# Mutations in a minibinder against a Micrococcales XRE family regulator

The starting design was an 83-residue helical minibinder that could not be placed confidently on its target, a DNA-binding XRE family transcriptional regulator from Micrococcales.

Target sequence: MTPQDDAPTTRKPALWRELVGEQLRGRRESRDESLRSVAKRAGVSPQYLSEVERGIKEPSSEILAAIGASLDASLLDLTAGVARRLHGDAVAARRGEYRLAA

Starting binder sequence: QSSSFKSAAELFTMAIDKFFEIIFAAEDTSDPEEKNIKLEQALKIYENLVEAKKRENFDDDDLDEEEIEMYFEIMERLLNLLR

The two are predicted to dock like this:
């Protein structure tokens, strides 16, 4: 039941849960931290955090806030990151520079 | 009618970008009165976008309906976070 492992090429725009997962994963990796370390601080399982980062699960706002806090990121920081990603994709599409990534 | 001005989708994206600018400026503002003015501006932009969404239905001219719904979800999340 997981989504296809292939990266979508000409599909719908990315969903909120996929974009916020990217924000979390990027921040965790930039801090050189393991899933286990972050999940422990956030009070979730490493498997659940992995699913959130991959966009498979959409956490509640409370859980998202806890994961974000473990990465020194507020909900606003995470949501702003998503907003910037979407805005950047839309501007590129209008200019004809890139096709939007799914 | 071909206009040298902006398409509906461009106007939507510009309004959404303006909404984000105002929201983040409001968070950076320590003066409560100035912050409230900015949040009211952002809310008005959001309300206008909601009404425009109802009228336009966003067929396949410029933006997908799913992409537009994503923008509205993000704007709602930001407004809820800043109340």
């Amino acid at each position: 039941m997981t989504p296809q492992d292939d990266a979508p090429t000409t599909r719908k725009p990315a969903l909120w849960r996929e974009l916020v997962g990217e924000q979390l994963r990027g921040r965790r990796e930039s801090r050189d931290e393991s899933l286990r370390s972050v999940a422990k601080r956030a009070g979730v399982s490493p498997q659940y955090l992995s699913e959130v980062e991959r966009g498979i699960k959409e956490p509640s706002s409370e859980i998202l806030a806890a994961i974000g806090a473990s990465l020194d990121a507020s909900l606003l920081d995470l949501t702003a990151g998503v907003a910037r990603r979407l805005h950047g994709d839309a501007v590129a599409a209008r200019r004809g520079e890139y096709r939007l990534a799914a | 009618q071909s206009s040298s001005f902006k398409s509906a989708a461009e106007l939507f994206t510009m309004a959404i970008d303006k909404f984000f600018e105002i929201i983040f400026a409001a968070e950076d503002t320590s003066d409560p009165e100035e912050k409230n003015i900015k949040l009211e501006q952002a809310l008005k932009i959001y309300e206008n976008l909601v009404e425009a969404k109802k009228r336009e239905n966003f067929d396949d001219d410029d933006l997908d309906e799913e992409e537009i719904e994503m923008y509205f979800e993000i704007m709602e999340r930001l407004l809820n976070l800043l109340r």

All structures and effects on binding were computed predictions, not measurements. Each mutant was made from, and compared with, the best design so far, termed the parent.

## Arginine 77 to tryptophan

Mutating arginine 77 to tryptophan, in binder helix 3, was predicted to reduce binding. Neither design had a reliable pose, so contacts could not explain the loss. The parent was retained.

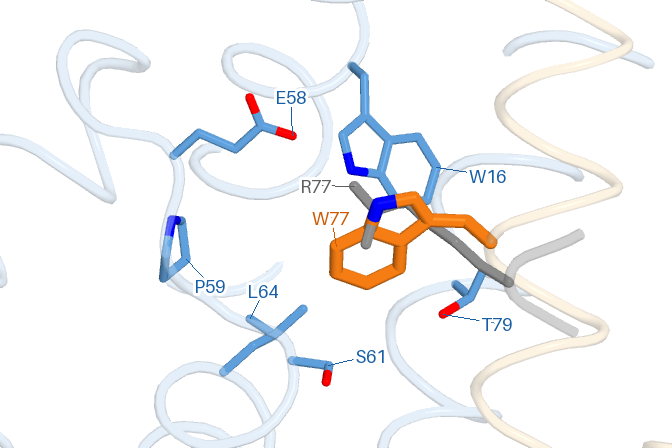
Arginine 77 (gray) to tryptophan (orange), with target residues (blue) including Trp16, Glu58 and Thr79. Throughout, dashed lines are the polar contacts of just the one model drawn; the text follows the consensus of the predictions, so the two can differ.

## Aspartate 64 to glutamate, glutamate 67 to isoleucine, isoleucine 74 to glutamate

The modelled interaction suffered with this combination of one loop mutation and two in helix 3, and it was discarded. Placement remained uncertain, and no single mutation could be blamed.

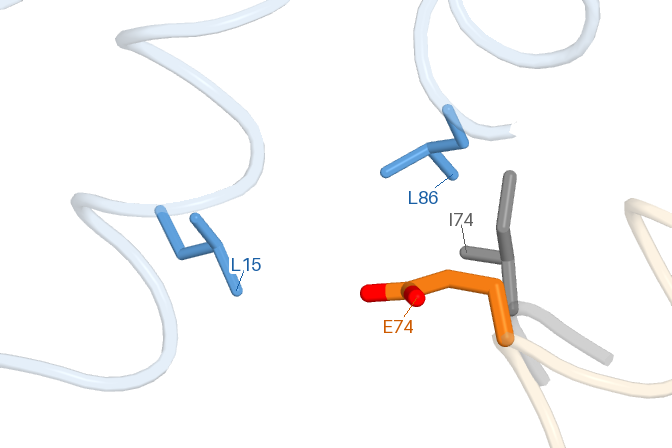
Isoleucine 74 to glutamate near target Leu15 and Leu86, with the parent superimposed on the mutant's pose.

## Methionine 70 to leucine

With methionine 70 mutated to leucine, predicted affinity rose, and the mutant became the parent. A confident pose emerged, with Leu70 of helix 3 resting against target Leu15 and Leu86. Leucine is branched and less flexible than methionine, and may have fitted this hydrophobic patch more snugly.

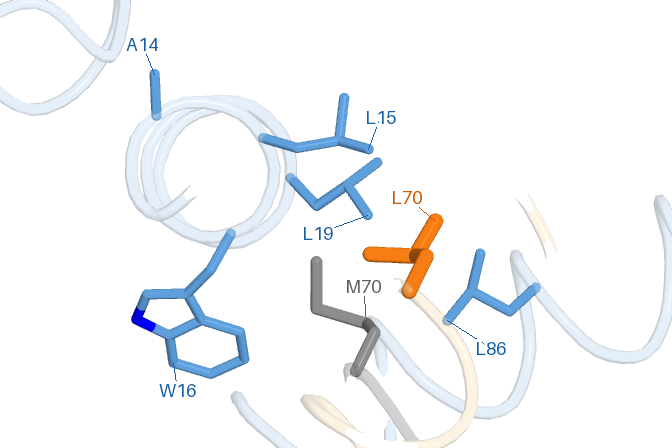
Methionine 70 to leucine, with target Leu15, Trp16 and Leu86.

## Aspartate 17 to phenylalanine

The prediction for aspartate 17 to phenylalanine was weaker binding, and the mutation was dropped. In the parent, Asp17 of helix 1 lay against target His87 and formed a salt bridge with target Arg94. The mutant lacked a well-defined pose, suggesting that this charge pair, which phenylalanine cannot form, helped orient the binder.

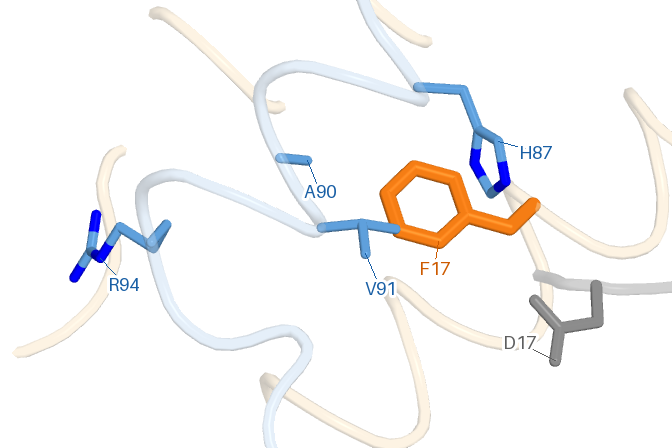
Aspartate 17 to phenylalanine, with target His87 and Arg94.

## Arginine 77 to methionine

The computed interaction benefited from arginine 77 to methionine, which was carried forward. Arg77 had contacted target Trp16 and formed a salt bridge with target Glu58. Met77 gave up the bridge, kept Trp16 and added target Thr79. Given the earlier tryptophan result, the site seemed to prefer a moderately sized nonpolar side chain, although tryptophan had been tested before the pose settled.

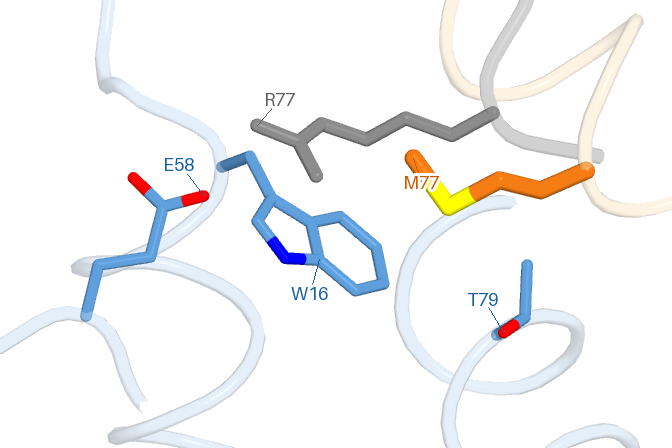
Arginine 77 to methionine, with target Trp16, Glu58 and Thr79.

## Tyrosine 71 to arginine, isoleucine 74 to valine

Expected affinity rose when the binder carried both helix 3 mutations, and both were kept. The smaller Val74 preserved isoleucine's packing against target Trp16 and Ala83. Arg71 lost tyrosine's contact with target Leu86 and approached the similarly charged target Arg94, normally an unfavorable arrangement. These contacts did not explain the gain.

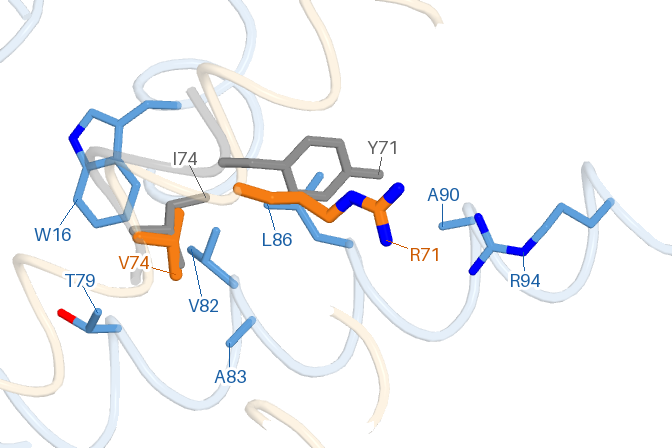
Tyrosine 71 to arginine and isoleucine 74 to valine, with target Trp16, Ala83, Leu86 and Arg94.

## Glutamate 66 to leucine, glutamate 76 to methionine, leucine 82 to alanine

These helix 3 mutations left predicted binding about the same and were not adopted. Leu66 gained a contact with target Pro13, as did binder Arg71 with target Leu86, while position 76 stayed off the interface. Ala82 only grazed target Leu76, against which Leu82 had packed. Gains and losses may have cancelled.

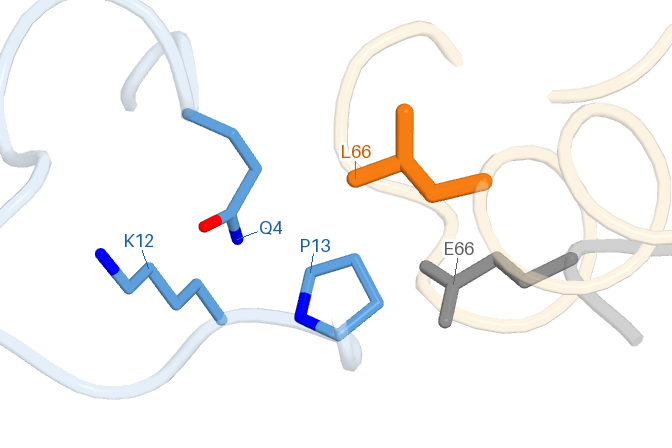
Glutamate 66 to leucine, with target Gln4, Lys12 and Pro13.

## Phenylalanine 24 to methionine

The modelled interaction suffered from phenylalanine 24 to methionine, so the parent stood. The Phe24 ring in helix 1 had spanned target Ala83, Arg84 and His87, whereas methionine reached only Arg84. Binder Met77 and Leu78 also lost contact with target Thr79 and Ala80, respectively, suggesting that the broad ring helped seat helix 3 as well.

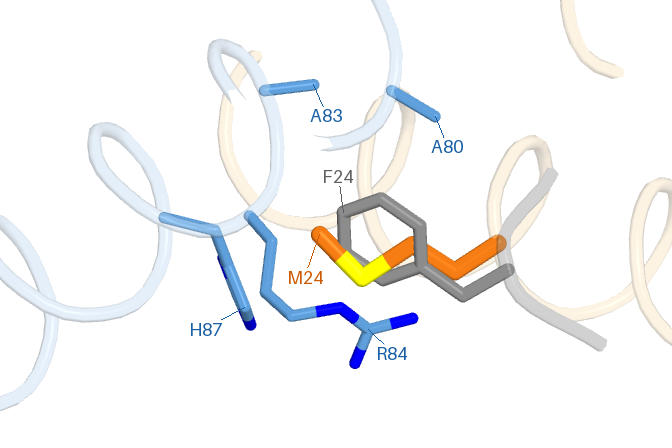
Phenylalanine 24 to methionine, with target Ala83, Arg84 and His87.

## Leucine 70 to asparagine, glutamate 73 to tyrosine, glutamate 76 to arginine

With these helix 3 mutations, predicted affinity fell, and the mutant was discarded. Leu70 had contacted target Leu15, Trp16 and Leu86, whereas Asn70 met Pro13 and Leu15. The other two positions, previously free, gained contacts: Tyr73 lay against target Lys12 and Trp16 and hydrogen-bonded to the lysine, while Arg76 brushed target Thr9. Placing a polar amide on the hydrophobic patch plausibly outweighed these additions, although that mutation was not tested alone.

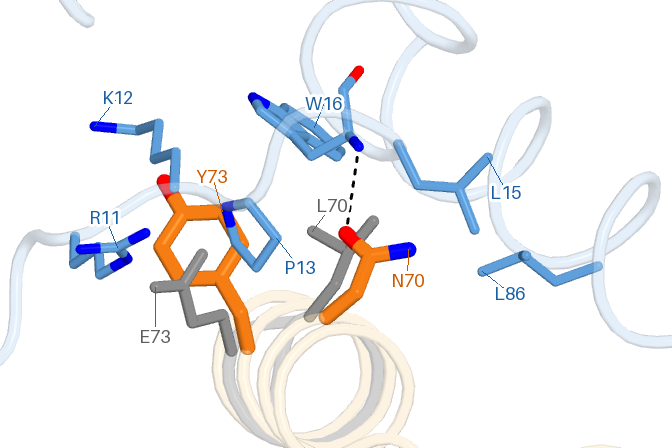
Leucine 70 to asparagine and glutamate 73 to tyrosine near target Lys12, Leu15, Trp16 and Leu86, with the parent superimposed on the mutant's pose.

## Aspartate 28 to glutamate, leucine 81 to phenylalanine

This pair was predicted to do little to binding and was not retained. Glu28 in helix 1 preserved the salt bridge to target Arg84, and Phe81 in helix 3 covered target Leu75, Leu76 and Thr79 as leucine had. Binder Leu70 additionally reached target Pro13. Both mutated sites apparently tolerated larger residues of similar character.

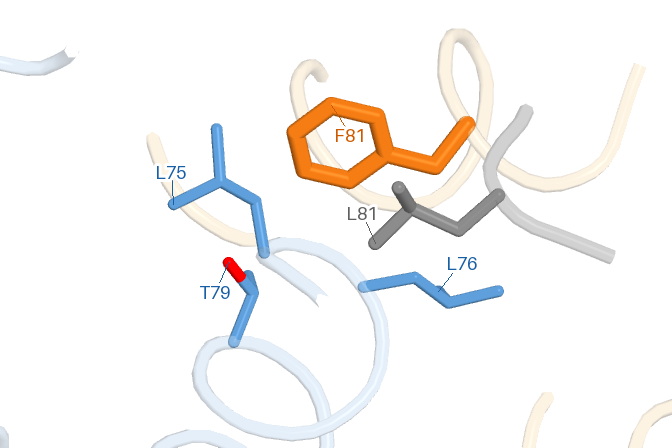
Leucine 81 to phenylalanine, with target Leu75, Leu76 and Thr79.

## Threonine 13 to valine, alanine 15 to glycine, glutamate 76 to arginine

The computed interaction benefited, and this triple mutant became the parent. Val13 in helix 1 packed against target Arg94, which threonine had only skimmed, and binder Arg71 gained contact with target Leu86. Positions 15 and 76 had no persistent target contact before or after. Exchanging threonine's hydroxyl for a methyl group may have suited the aliphatic portion of Arg94, but its contribution was not isolated.

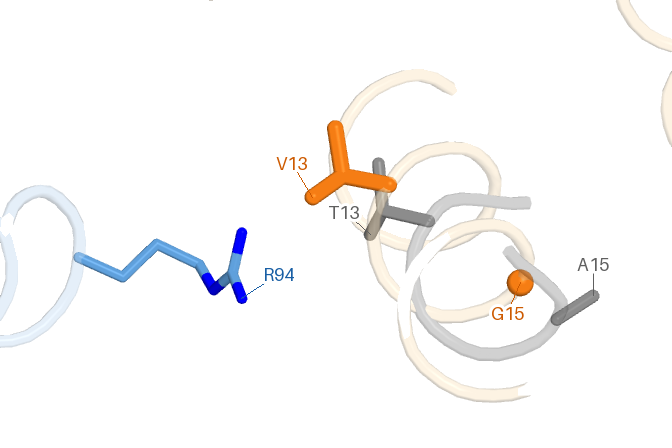
Threonine 13 to valine and alanine 15 to glycine, with target Arg94.

## Phenylalanine 20 to leucine, aspartate 64 to phenylalanine, leucine 78 to phenylalanine

Expected affinity fell sharply with these mutations, and none was kept. In the parent, Phe20 of helix 1 lay on target Ala83 and His87, Leu78 of helix 3 lay on target Thr79 and Ala80, and loop residue Asp64 grazed target Pro13. The mutant could no longer be placed reliably. Lost aromatic packing at 20 or crowding at 78 could have been responsible, as could the loop mutation.

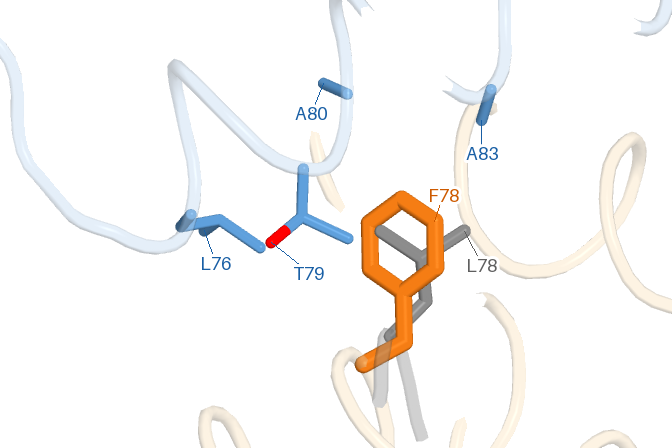
Leucine 78 to phenylalanine, with target Leu76, Thr79, Ala80 and Ala83.

## Glutamate 27 to isoleucine, glutamate 69 to aspartate, methionine 77 to leucine

This combination was predicted to enhance binding and was carried forward. In helix 1, Ile27 traded a salt bridge with target Arg84 for light contacts with target Leu76, Ala80 and Arg84. Leu77 retained target Trp16 and Thr79, position 69 remained free, and binder Leu70 picked up contact with target Leu15. The bridge thus seemed dispensable, perhaps because binder Asp28 also paired with Arg84, although credit for the gain could not be assigned.

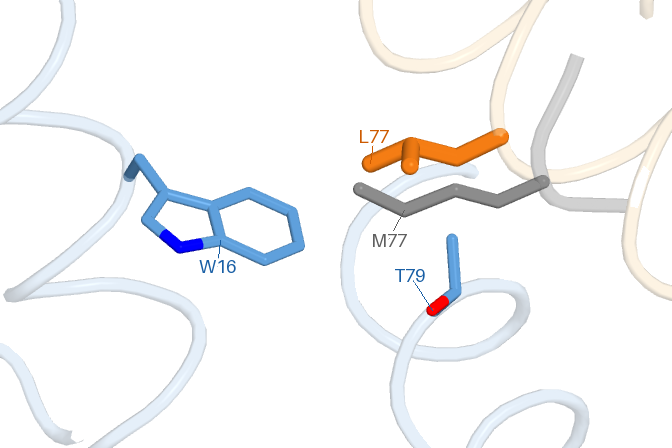
Methionine 77 to leucine, with target Trp16 and Thr79.

## Glutamate 67 to glutamine, glutamate 73 to isoleucine

The modelled interaction was essentially unaffected by this helix 3 pair, which was set aside. Gln67 exchanged glancing contacts with target Leu86 and Ala90 for packing against Pro13 and a hydrogen bond to the Ala14 backbone. Position 73 lost its slight contact with target Lys12. Binder Arg71 left target Arg94 and hydrogen-bonded to the Leu86 backbone, but binder Leu70 lost target Leu15, possibly offsetting the new bonds.

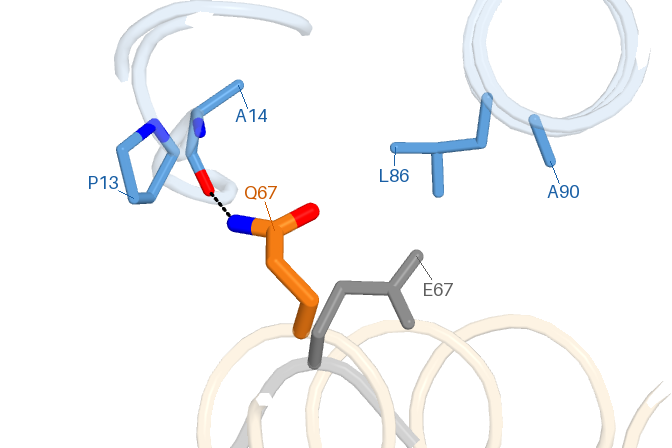
Glutamate 67 to glutamine, with target Pro13, Ala14, Leu86 and Ala90.

## Alanine 8 to arginine, glutamate 10 to alanine, glutamate 73 to methionine

Predicted affinity held roughly steady with these mutations, and the parent was retained. Positions 8 and 10 in helix 1 stayed off the interface. Met73 rested against target Trp16, whereas glutamate had brushed target Lys12, but the added packing brought no evident advantage.

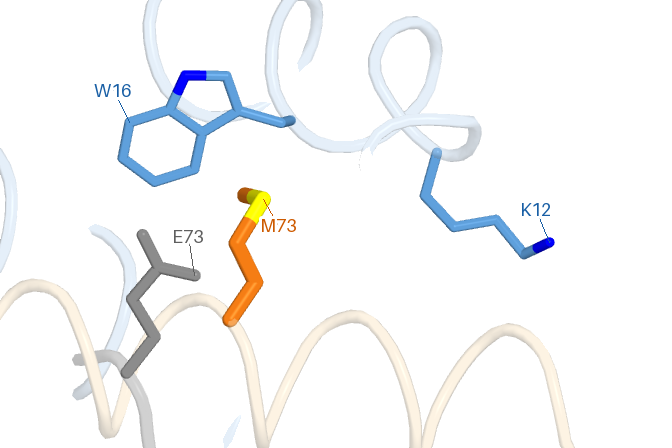
Glutamate 73 to methionine, with target Lys12 and Trp16.

## Aspartate 62 to alanine, phenylalanine 72 to leucine

This pair made little difference to computed binding and was not adopted. Neither loop position 62 nor helix 3 position 72 engaged the target in either design. Binder Arg71 no longer lay near target Arg94, again without apparent benefit.

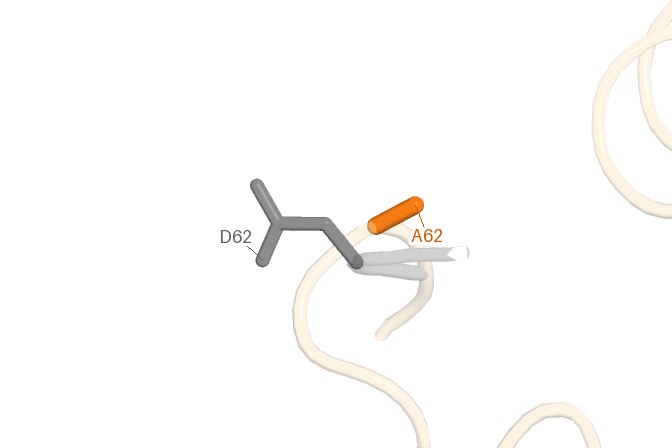
Aspartate 62 to alanine, with no target residue close enough to draw.

## Methionine 14 to glutamine

The predicted interaction was largely unaffected by methionine 14 to glutamine, and the parent stood. Neither side chain at this helix 1 position made lasting target contact, which probably explained the tolerance.

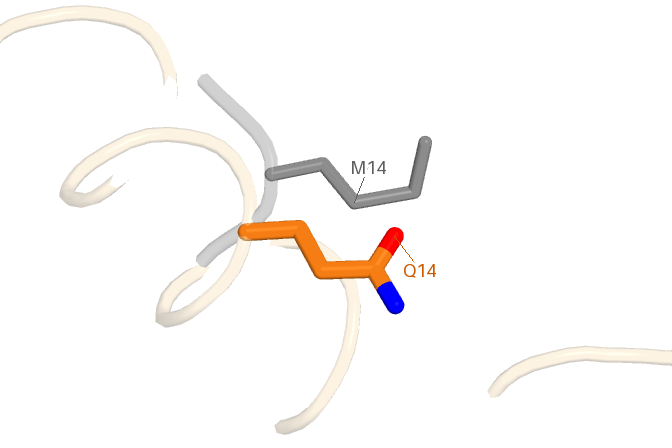
Methionine 14 to glutamine, with no target residue near enough to show.

## The final design and the target's preferences

The best design was predicted to bind far better than the starting one. It had acquired Val13, Gly15, Ile27, Asp69, Leu70, Arg71, Val74, Arg76 and Leu77.

Final binder sequence: QSSSFKSAAELFVMGIDKFFEIIFAAIDTSDPEEKNIKLEQALKIYENLVEAKKRENFDDDDLDEEEIDLRFEVMRLLLNLLR

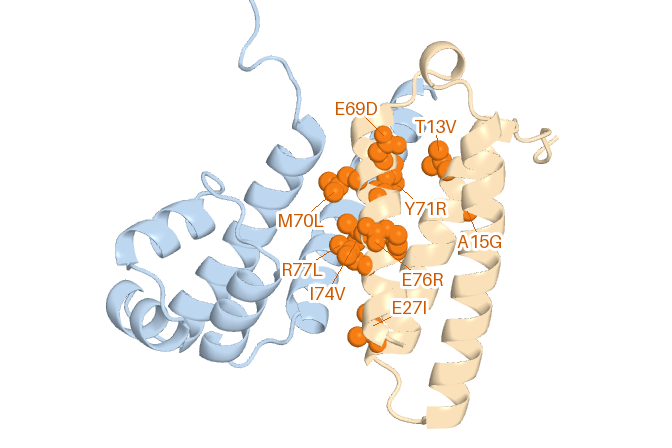
The final complex, with the target pale blue, the binder pale orange and the mutated side chains as orange spheres.

In the confidently modelled final interface, the predictions favored an aliphatic face on binder helix 3. Leu70 covered target Leu15, Trp16 and Leu86, while Val74 and Leu77 shared target Trp16. Leu78 met target Thr79 and Ala80, and Leu81 and Leu82 extended the face to target Leu76. Single mutations supported leucine at 70 and a medium-sized nonpolar residue at 77.

On helix 1, the predictions favored aromatic Phe20 and Phe24 over target Ala83 and His87, flanked by two acids: Asp17 paired with target Arg94, and aspartate or glutamate at 28 paired with target Arg84. Val13 added packing against Arg94.

They disfavored phenylalanine at 17, methionine at 24 and, in the starting background, tryptophan at 77. Combined mutants argued more tentatively against polar residues at 70 or 74, a smaller residue at 20 and a bulkier one at 78. Extra peripheral contacts from binder positions 66, 67 and 73 brought no net predicted gain in the combinations tested.